Client: My target is the large ribosomal subunit protein bL21 from a member of the Planctomycetota, and my binder is an 86-residue minibinder. How does the starting design sit?
Target: MYAIICDGGRQYKVTEGLLVDIDYRETAETGDSIEFDRVLAIGADTGLKLGHPNVSGAKVTAEVVGLEQGKKVFIQKFSRRKNYDARTGHRQKYTRIVIKSINA
Starting binder: PSLEEIMYKAAKIAKKEGLSPNKFADVVIDVIMEVAAEEAEEEAEDEEERYELEYNYFMYYFYQFRELIESGEFEELARKLLAEVQ

In silico complex, binder last:
């Protein structure tokens, strides 16, 4: 069973126990509980539920694991280049969470 | 790209990976998410715009996908595309 959640304009495909890096939340601390009520879809063996735009009554709960930094080669792909060759290798902050439950 | 082009790409992935037809809708959603992110990344000039564009592109395709599913047209189009890809 998976869910498509929306957080900060981003969509994430999640399953229970998955580690996910979401956009950095300055106020989030390790051990904090986060609930996602913007659930766009639920995929289960019984079928696919699609939201209008959200699946009514669905929620996803997660626990904050910590801060993560990741590498992305986005400068080459996103480039609105203005002679910024020295801006390669920019690391972005993320809040790492673990998915605790998907309630459909 | 159009939703049909997204579904064609999904059909190629599903066939290459040997996925059953009942997994096809899941692959379509995966491709929608990928395309929305890619289009937003190419177009946006800053991070705030990227978030807005990604959501708008995702919802643009998601709404069309949902309409196909709920109208009952999805399965017929899916069978056609899966057959055309081989």
């Amino acid at each position: 069973m998976y869910a498509i959640i929306c957080d900060g304009g981003r969509q994430y495909k999640v399953t229970e126990g998955l580690l996910v890096d979401i956009d950095y939340r300055e106020t989030a601390e390790t051990g904090d509980s986060i609930e996602f009520d913007r659930v766009l879809a639920i995929g289960a063996d019984t079928g696919l539920k699609l939201g209008h735009p959200n699946v009514s009554g669905a929620k996803v709960t997660a626990e904050v694991v910590g801060l993560e930094q990741g590498k992305k080669v986005f400068i080459q792909k996103f480039s609105r280049r203005k002679n910024y060759d020295a801006r390669t290798g920019h690391r972005q902050k993320y809040t790492r969470i673990v998915i605790k439950s998907i309630n459909a | 790209p159009s939703l049909e082009e997204i579904m064609y790409k999904a059909a190629k992935i599903a066939k290459k990976e040997g996925l059953s037809p009942n997994k096809f809708a899941d692959v379509v959603i995966d491709v929608i998410m990928e395309v929305a992110a890619e289009e937003a990344e190419e177009e946006a000039e800053d991070e705030e715009e990227r978030y807005e564009l990604e959501y708008n592109y995702f919802m643009y395709y998601f709404y069309q996908f949902r309409e196909l599913i709920e109208s009952g047209e999805f399965e017929e189009l899916a069978r056609k595309l899966l057959a055309e890809v081989q």

Consultant: First, a caution: every structure and outcome we discuss is a model's prediction, not a laboratory measurement, so whether any design really binds is unknown. In the starting model, binder helices 2 and 3 lie against the target. Helix 3 supplies most of the greasy contact: F58, M59, F62, F65 and I69 cover the target's L40, L48 and L50. On helix 2, I29 and M33 reach the target's I4, while D26 hydrogen-bonds to its Y2 and D30 forms a salt bridge with its K13. Near the target's R10, the binder's R50 brings an unhelpful like charge.

Client: Start with F62S. F62 is on helix 3, packed against the target's L40 and L50. Does F62S weaken binding?

Consultant: No, predicted binding looks unaffected, so the starting design stays the current lead. S62 only grazes the target's L50, and I69 and E70 lose their contacts with L50 and H52. F58 gains contact with the target's I4, which may offset part of the loss. Serine is small and polar, so the surrounding greasy residues probably carry this patch without much help from position 62.

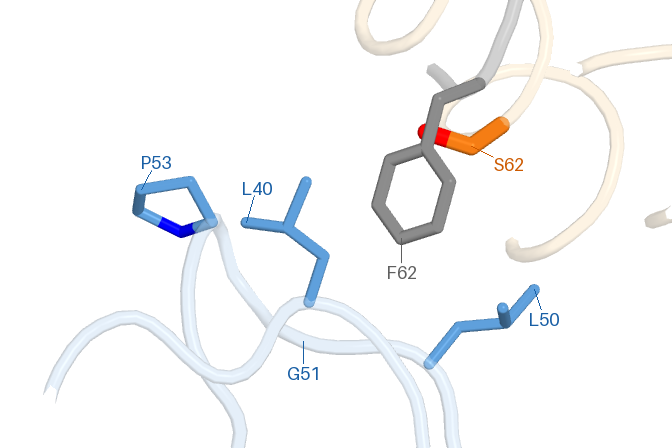
F62S in close-up, with the old side chain gray, the new one orange, and the target's L40, L50, G51 and P53 blue. Throughout, dashed lines are the polar contacts of just the one model drawn; the text goes by what most predictions agree on, which may be fewer bonds.

Client: Next, L3M, on helix 1, where L3 has no steady contact with the target. True or false: L3M makes the binder a weaker binder of the target.

Consultant: False; its predicted binding barely shifts, and the lead is unchanged. M3 has no steady target contact either. Swapping one greasy side chain for another away from the interface plausibly leaves the binding surface alone.

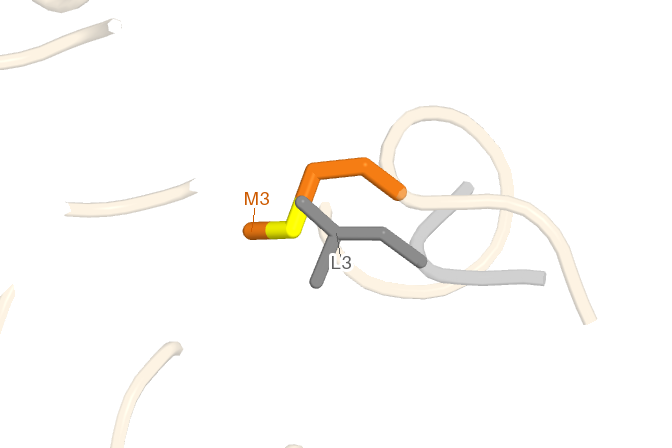
L3M in close-up, with no target residue near enough to be drawn.

Client: Now a triple candidate, E41L/F62W/F65V. E41, on helix 2, brushes the target's F78. On helix 3, F62 packs on L40 and L50, and F65 on L48 and L50. What consequence does it have for the binding of the binder to the target?

Consultant: Binding is predicted to become weaker, so the candidate is set aside. W62 shifts to the target's A41 and L50, L41 merely brushes K77, and V65 has no steady contact. I29 also loses L48. The smaller valine probably leaves part of the greasy patch uncovered, but the three edits came together, so none can be blamed alone.

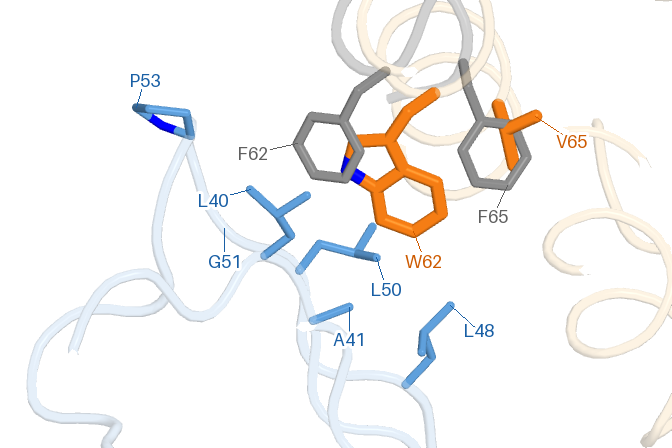
F62W and F65V in close-up, with the target's L40, A41, L48, L50, G51 and P53.

Client: Consider I29T on helix 2, where I29 packs against the target's I4 and L48. In the computational model, does I29T tighten or loosen the complex with the target?

Consultant: It loosens the modelled complex, and the lead stays put. T29 keeps I4 but loses L48, and M59 on helix 3 loses L40. Threonine is more polar than isoleucine, which likely suits this greasy pocket less well. This is a single edit, so the predicted loss belongs to it.

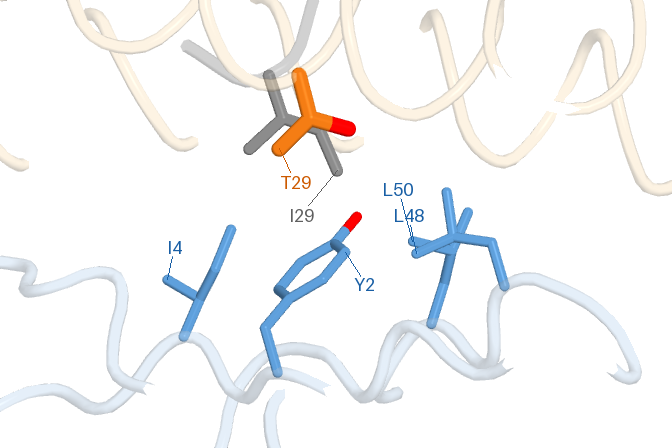
I29T in close-up, with the target's Y2, I4, L48 and L50.

Client: Then A37P, further along helix 2, where A37 has no steady target contact. Does A37P weaken binding?

Consultant: No, it is predicted to strengthen it, and A37P carries forward into the current lead. P37 doesn't touch the target steadily either, and M33 even loses its packing on the target's K13. The contacts don't explain the gain.

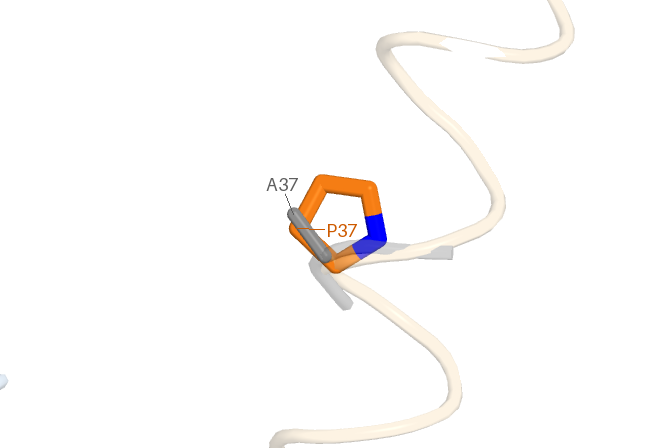
A37P in close-up, with no target residue near enough to be drawn.

Client: On that lead, try E43Q/F58M/Y63R. E43, on helix 2, has no steady contact. On helix 3, F58 packs on the target's Q11 and L40, and Y63 brushes P53. True or false: this makes the binder a weaker binder of the target.

Consultant: False; its predicted binding barely shifts, and the lead remains as it was. M58 keeps Q11 but gives up L40, while Q43 and R63 have no steady contact. Elsewhere, F62 gains I4 and R66 gains a hydrogen bond to H52, but Y51 loses its hydrogen bond to D23. Methionine is still greasy, which may help the patch tolerate the change, though the edits can't be separated.

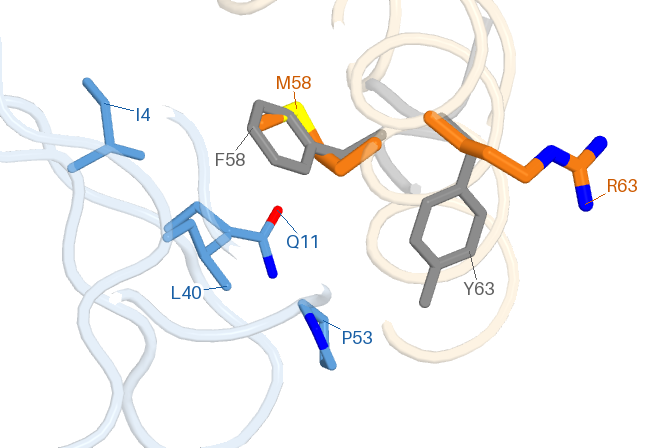
F58M and Y63R in close-up, with the target's I4, Q11, L40 and P53.

Client: Another triple: I29L/R50Y/E54R. I29 packs on the target's I4 and L48. On helix 3, R50 sits near R10 with the same charge, while E54 has a salt bridge to R10. What consequence does the candidate have for binding?

Consultant: Binding is predicted to become stronger, and all three edits join A37P in the current lead. L29 keeps both greasy contacts. Y50 packs on the target's F74, I75 and F78, and R54 now puts a like charge near R10. Replacing a charge with an aromatic ring at position 50 probably suits that greasy surface, but the gain belongs to the set.

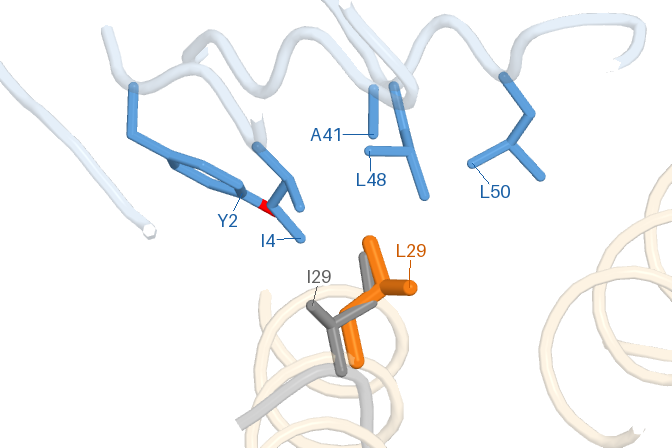
I29L in close-up, with the target's Y2, I4, A41, L48 and L50.

Client: With that lead, take E41Y on helix 2. E41 now packs on the target's I75, and its backbone hydrogen-bonds to K77. In the computational model, does E41Y tighten or loosen the complex?

Consultant: Neither; the modelled complex is effectively unchanged, and E41 stays in the lead. Y41 packs on both I75 and K77, and the backbone bond to K77 survives. Because that bond comes from the backbone, it doesn't depend directly on the side chain, which may be why the swap is tolerated.

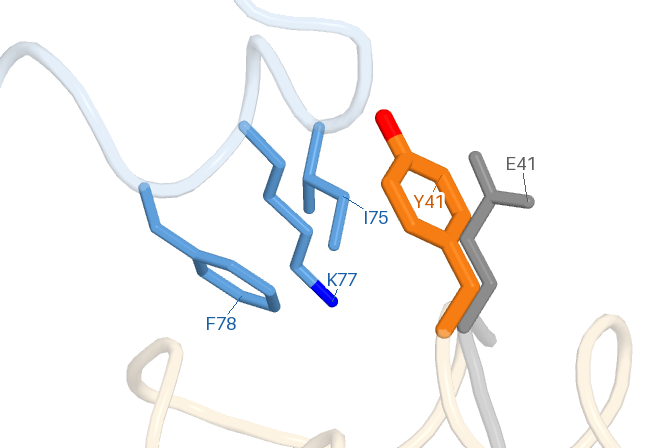
E41Y in close-up, with the target's I75, K77 and F78.

Client: Now K23N/Y51E/Y55D. K23, on helix 2, has a salt bridge to the target's D45. On helix 3, Y51 packs on G9 and R10 and hydrogen-bonds to R10, while Y55 packs on C6. Does this weaken binding?

Consultant: No, predicted binding looks unaffected, and the lead doesn't change. N23 loses the salt bridge, as an uncharged side chain must, and E51 only brushes G9. D55 trades C6 for packing on G9 and a hydrogen bond to Q11, and R54 now packs on R10. The new polar contacts may offset the lost ones, but the bundle hides each edit's share.

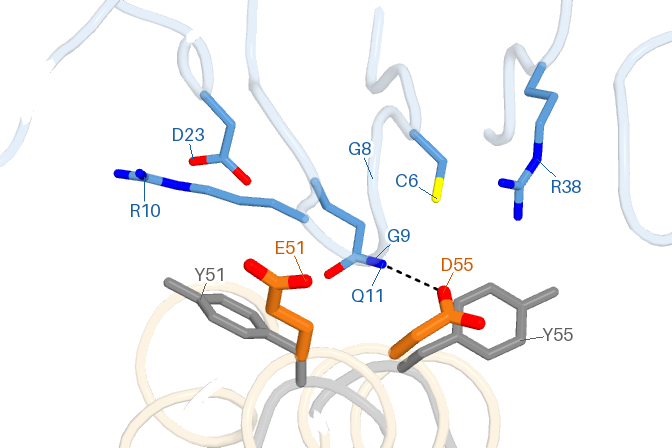
Y55D and Y51E in close-up, with the target's C6, G8, G9, R10, Q11, D23 and R38.

Client: Next, L29M/R66M/I69V. L29 packs on the target's I4 and L48. On helix 3, R66 packs on L50 and H52 and hydrogen-bonds to H52 and to the backbone of G51, while I69 packs on L50. True or false: this makes the binder a weaker binder.

Consultant: True, it is predicted to become weaker, so none of the edits is kept. M29 holds I4 but drops L48. M66 still packs on L50 and H52 but loses both hydrogen bonds, and V69 still reaches L50. Methionine can't replace arginine's polar bonding, a plausible part of the cost, though the edits aren't separated.

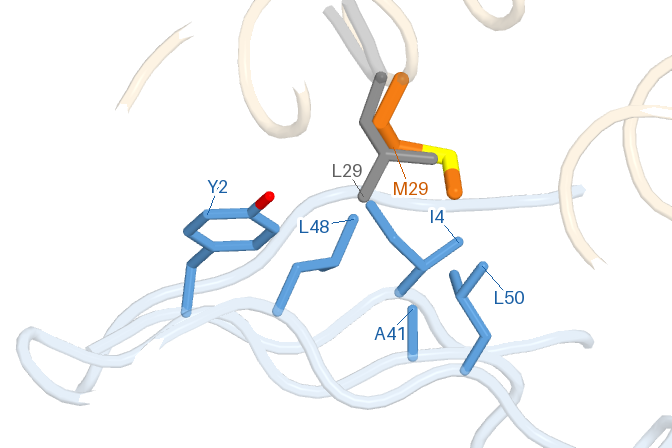
L29M in close-up, with the target's Y2, I4, A41, L48 and L50.

Client: How about E41V/R66K/E70I? E41 packs on the target's I75, with its backbone bonded to K77. R66 has the contacts just described, and E70, also on helix 3, hydrogen-bonds to H52. What consequence does this have for binding?

Consultant: Binding is predicted to become much weaker, and the lead stands. V41 keeps only the backbone bond to K77. K66 keeps L50 and the bond to G51's backbone but loses H52, which I70 barely touches. Losing polar partners for H52 is a likely contributor, but the predicted drop belongs to the trio.

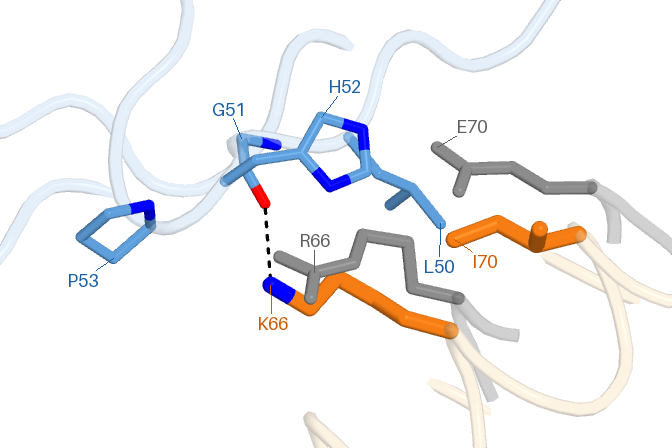
R66K and E70I in close-up, with the target's L50, G51, H52 and P53.

Client: Y51H alone, then. Y51 packs on the target's G9 and R10 and hydrogen-bonds to R10. In the computational model, does Y51H tighten or loosen the complex?

Consultant: Neither; the modelled complex is essentially unchanged, and Y51 stays. H51 only skims G9, R10 and F74, while E45 gains a backbone hydrogen bond to the target's R81. That new bond may compensate for the weaker contact of the smaller histidine ring.

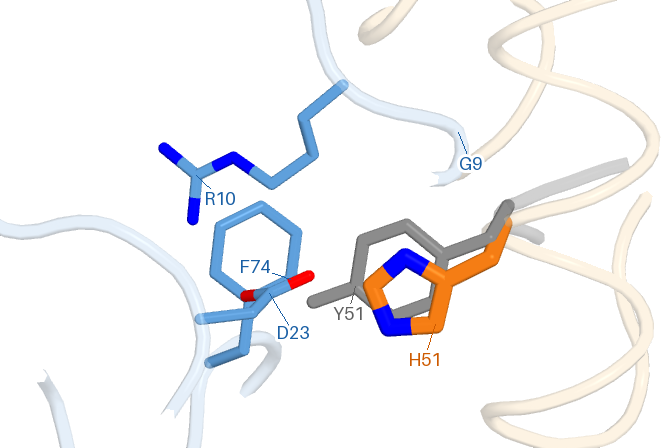
Y51H in close-up, with the target's G9, R10, D23 and F74.

Client: Try E41F/E45S/R66F. E41 packs on the target's I75 and has its backbone bond to K77. E45, in the loop after helix 2, brushes F78. R66 packs on L50 and H52, with hydrogen bonds to H52 and G51's backbone. Does this weaken binding?

Consultant: Yes, it is predicted to, and the lead is unchanged. F41 packs on F74, K77 and F78, and F66 on L50, G51 and H52, while S45 still only brushes F78. Yet R66's hydrogen bonds disappear, as does E70's to H52, and Y50 loses I75. Added aromatic contact probably doesn't cover those losses, though no single edit can be blamed.

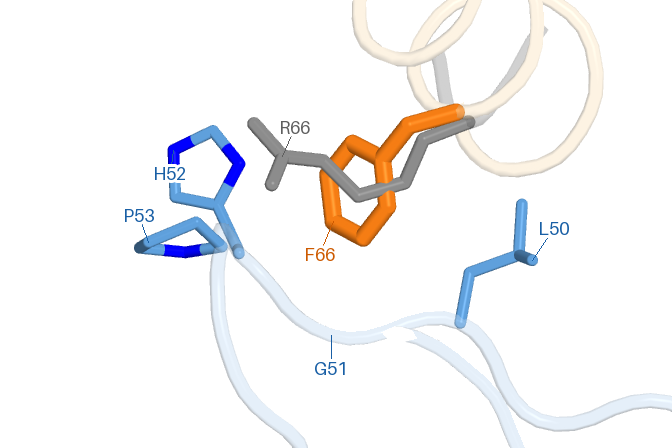
R66F in close-up, with the target's L50, G51, H52 and P53.

Client: Next, F24V/Y51K/R54Q. F24, on helix 2, has no steady target contact. Y51 packs on G9 and R10 and hydrogen-bonds to R10, while R54 sits near R10 with a like charge. True or false: this makes the binder a weaker binder of the target.

Consultant: False, it is predicted to become a stronger binder, and all three edits enter the current lead. V24 stays off the target. K51 forms a salt bridge with D23, despite sitting near R10, and Q54 hydrogen-bonds to the backbone of G9. Removing the like charge at position 54 while pairing K51 with an acid plausibly helps, but credit stays with the set.

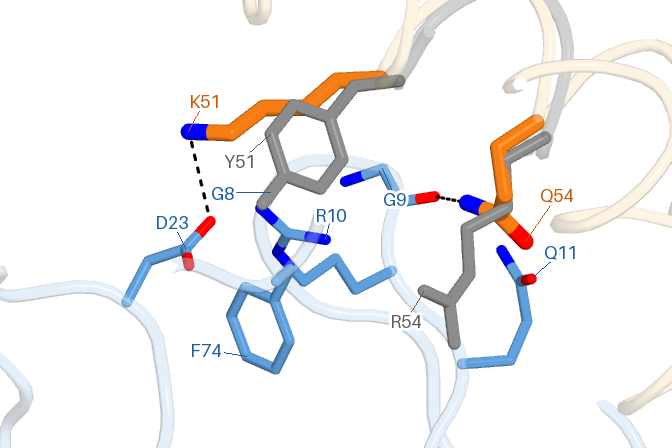
Y51K and R54Q in close-up, with the target's G8, G9, R10, Q11, D23 and F74.

Client: On the new lead, take E45N. E45 is in the loop, with its backbone hydrogen-bonded to the target's R81. What consequence does E45N have for binding?

Consultant: None; predicted binding is unchanged, and E45 remains. N45 only brushes R81, without the steady backbone bond. That contact is probably not critical by itself.

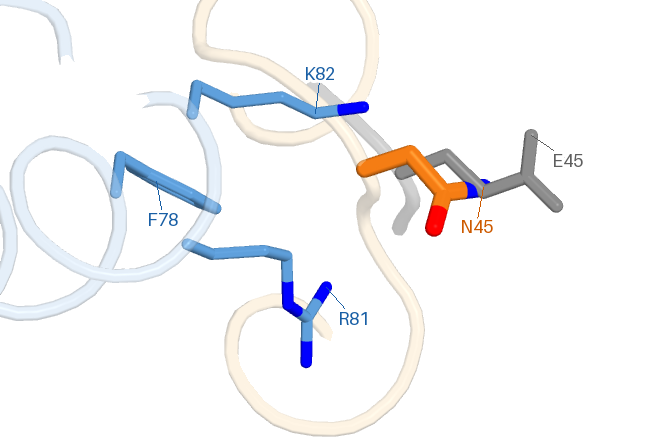
E45N in close-up, with the target's F78, R81 and K82.

Client: Now D26L/E41D/E42Q, all on helix 2. D26 packs on and hydrogen-bonds to the target's Y2. E41 packs on I75, with its backbone bonded to K77, and E42 brushes K77. In the computational model, does this tighten or loosen the complex?

Consultant: It loosens the modelled complex, so the lead is kept. L26 packs on Y2 and L48 but can't replace the side-chain hydrogen bond. D41 forms a salt bridge with K77 but loses I75, and Q42 has no steady contact. The lost polar bond at position 26 may matter, though the edits came together.

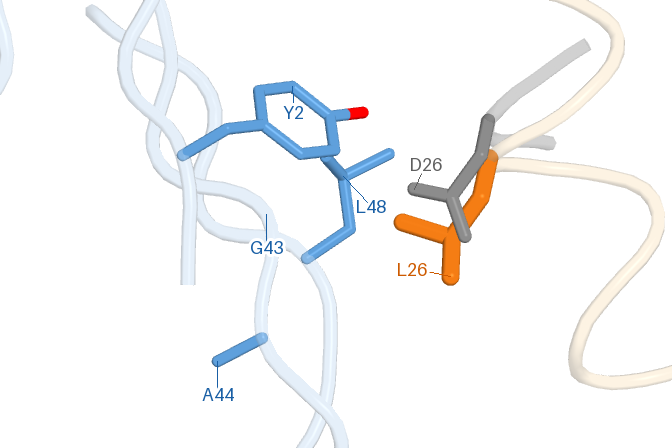
D26L in close-up, with the target's Y2, G43, A44 and L48.

Client: And R66Y? In this lead, R66 packs on the target's L50 and H52 and hydrogen-bonds to G51's backbone. Does R66Y weaken binding?

Consultant: No, predicted binding looks unaffected, and R66 stays in the lead. Y66 packs on L50, G51 and H52, and Y63 gains H52, while M59 loses L40 and E70 loses its bond to H52. Tyrosine's broad aromatic contact probably makes up for the lost arginine bond.

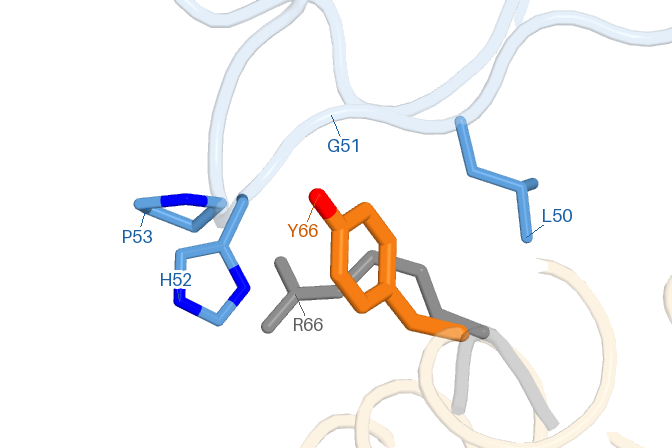
R66Y in close-up, with the target's L50, G51, H52 and P53.

Client: Which design leads overall, then?

Consultant: The one carrying F24V, I29L, A37P, R50Y, Y51K and E54Q, the last reached by way of arginine. It is predicted to bind far better than the start, and the model is confident in its interface.
Final binder: PSLEEIMYKAAKIAKKEGLSPNKVADVVLDVIMEVAPEEAEEEAEDEEEYKELQYNYFMYYFYQFRELIESGEFEELARKLLAEVQ

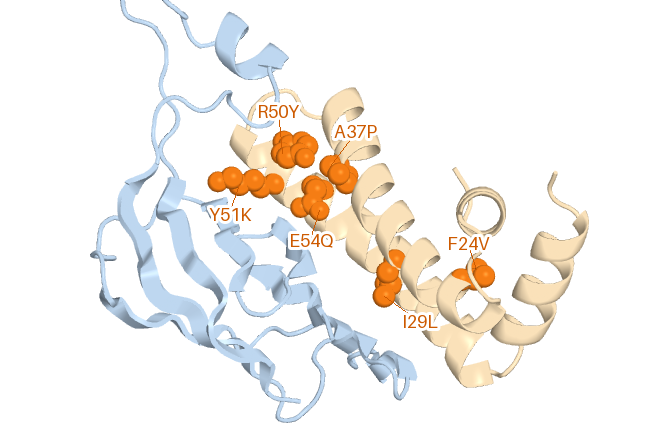
The whole final complex, with the target pale blue, the binder pale orange, and the side chains that differ from the start as orange spheres.

Client: So what does this target want from a binder?

Consultant: The predictions favor a greasy core with a polar rim. In the core, leucine at position 29 covers the target's I4 and L48, and threonine is a poor choice there: it loosened the complex as a lone edit. F58, M59, F62, F65 and I69 cover L40, L48 and L50. That patch has some slack, since F62S alone costs nothing clear, but trimming F65 or I69 appeared only in weaker bundles.

Around the rim, match charge and polarity. D26 meets Y2, D30 meets K13, K51 meets D23, and E70 meets H52. Near R10, E47 forms a salt bridge in the final model, and neutral Q54 avoids the like charge of an arginine. Y50 offers an aromatic face to I75 and F78.

Positions 41 and 66 call for care. Tyrosine is tolerated at either when tried alone. Leucine, valine, phenylalanine and aspartate at 41, and methionine, lysine and phenylalanine at 66, all came in weaker bundles, so their own effects remain unclear. Finally, contacts aren't everything: A37P is predicted to help without touching the target steadily.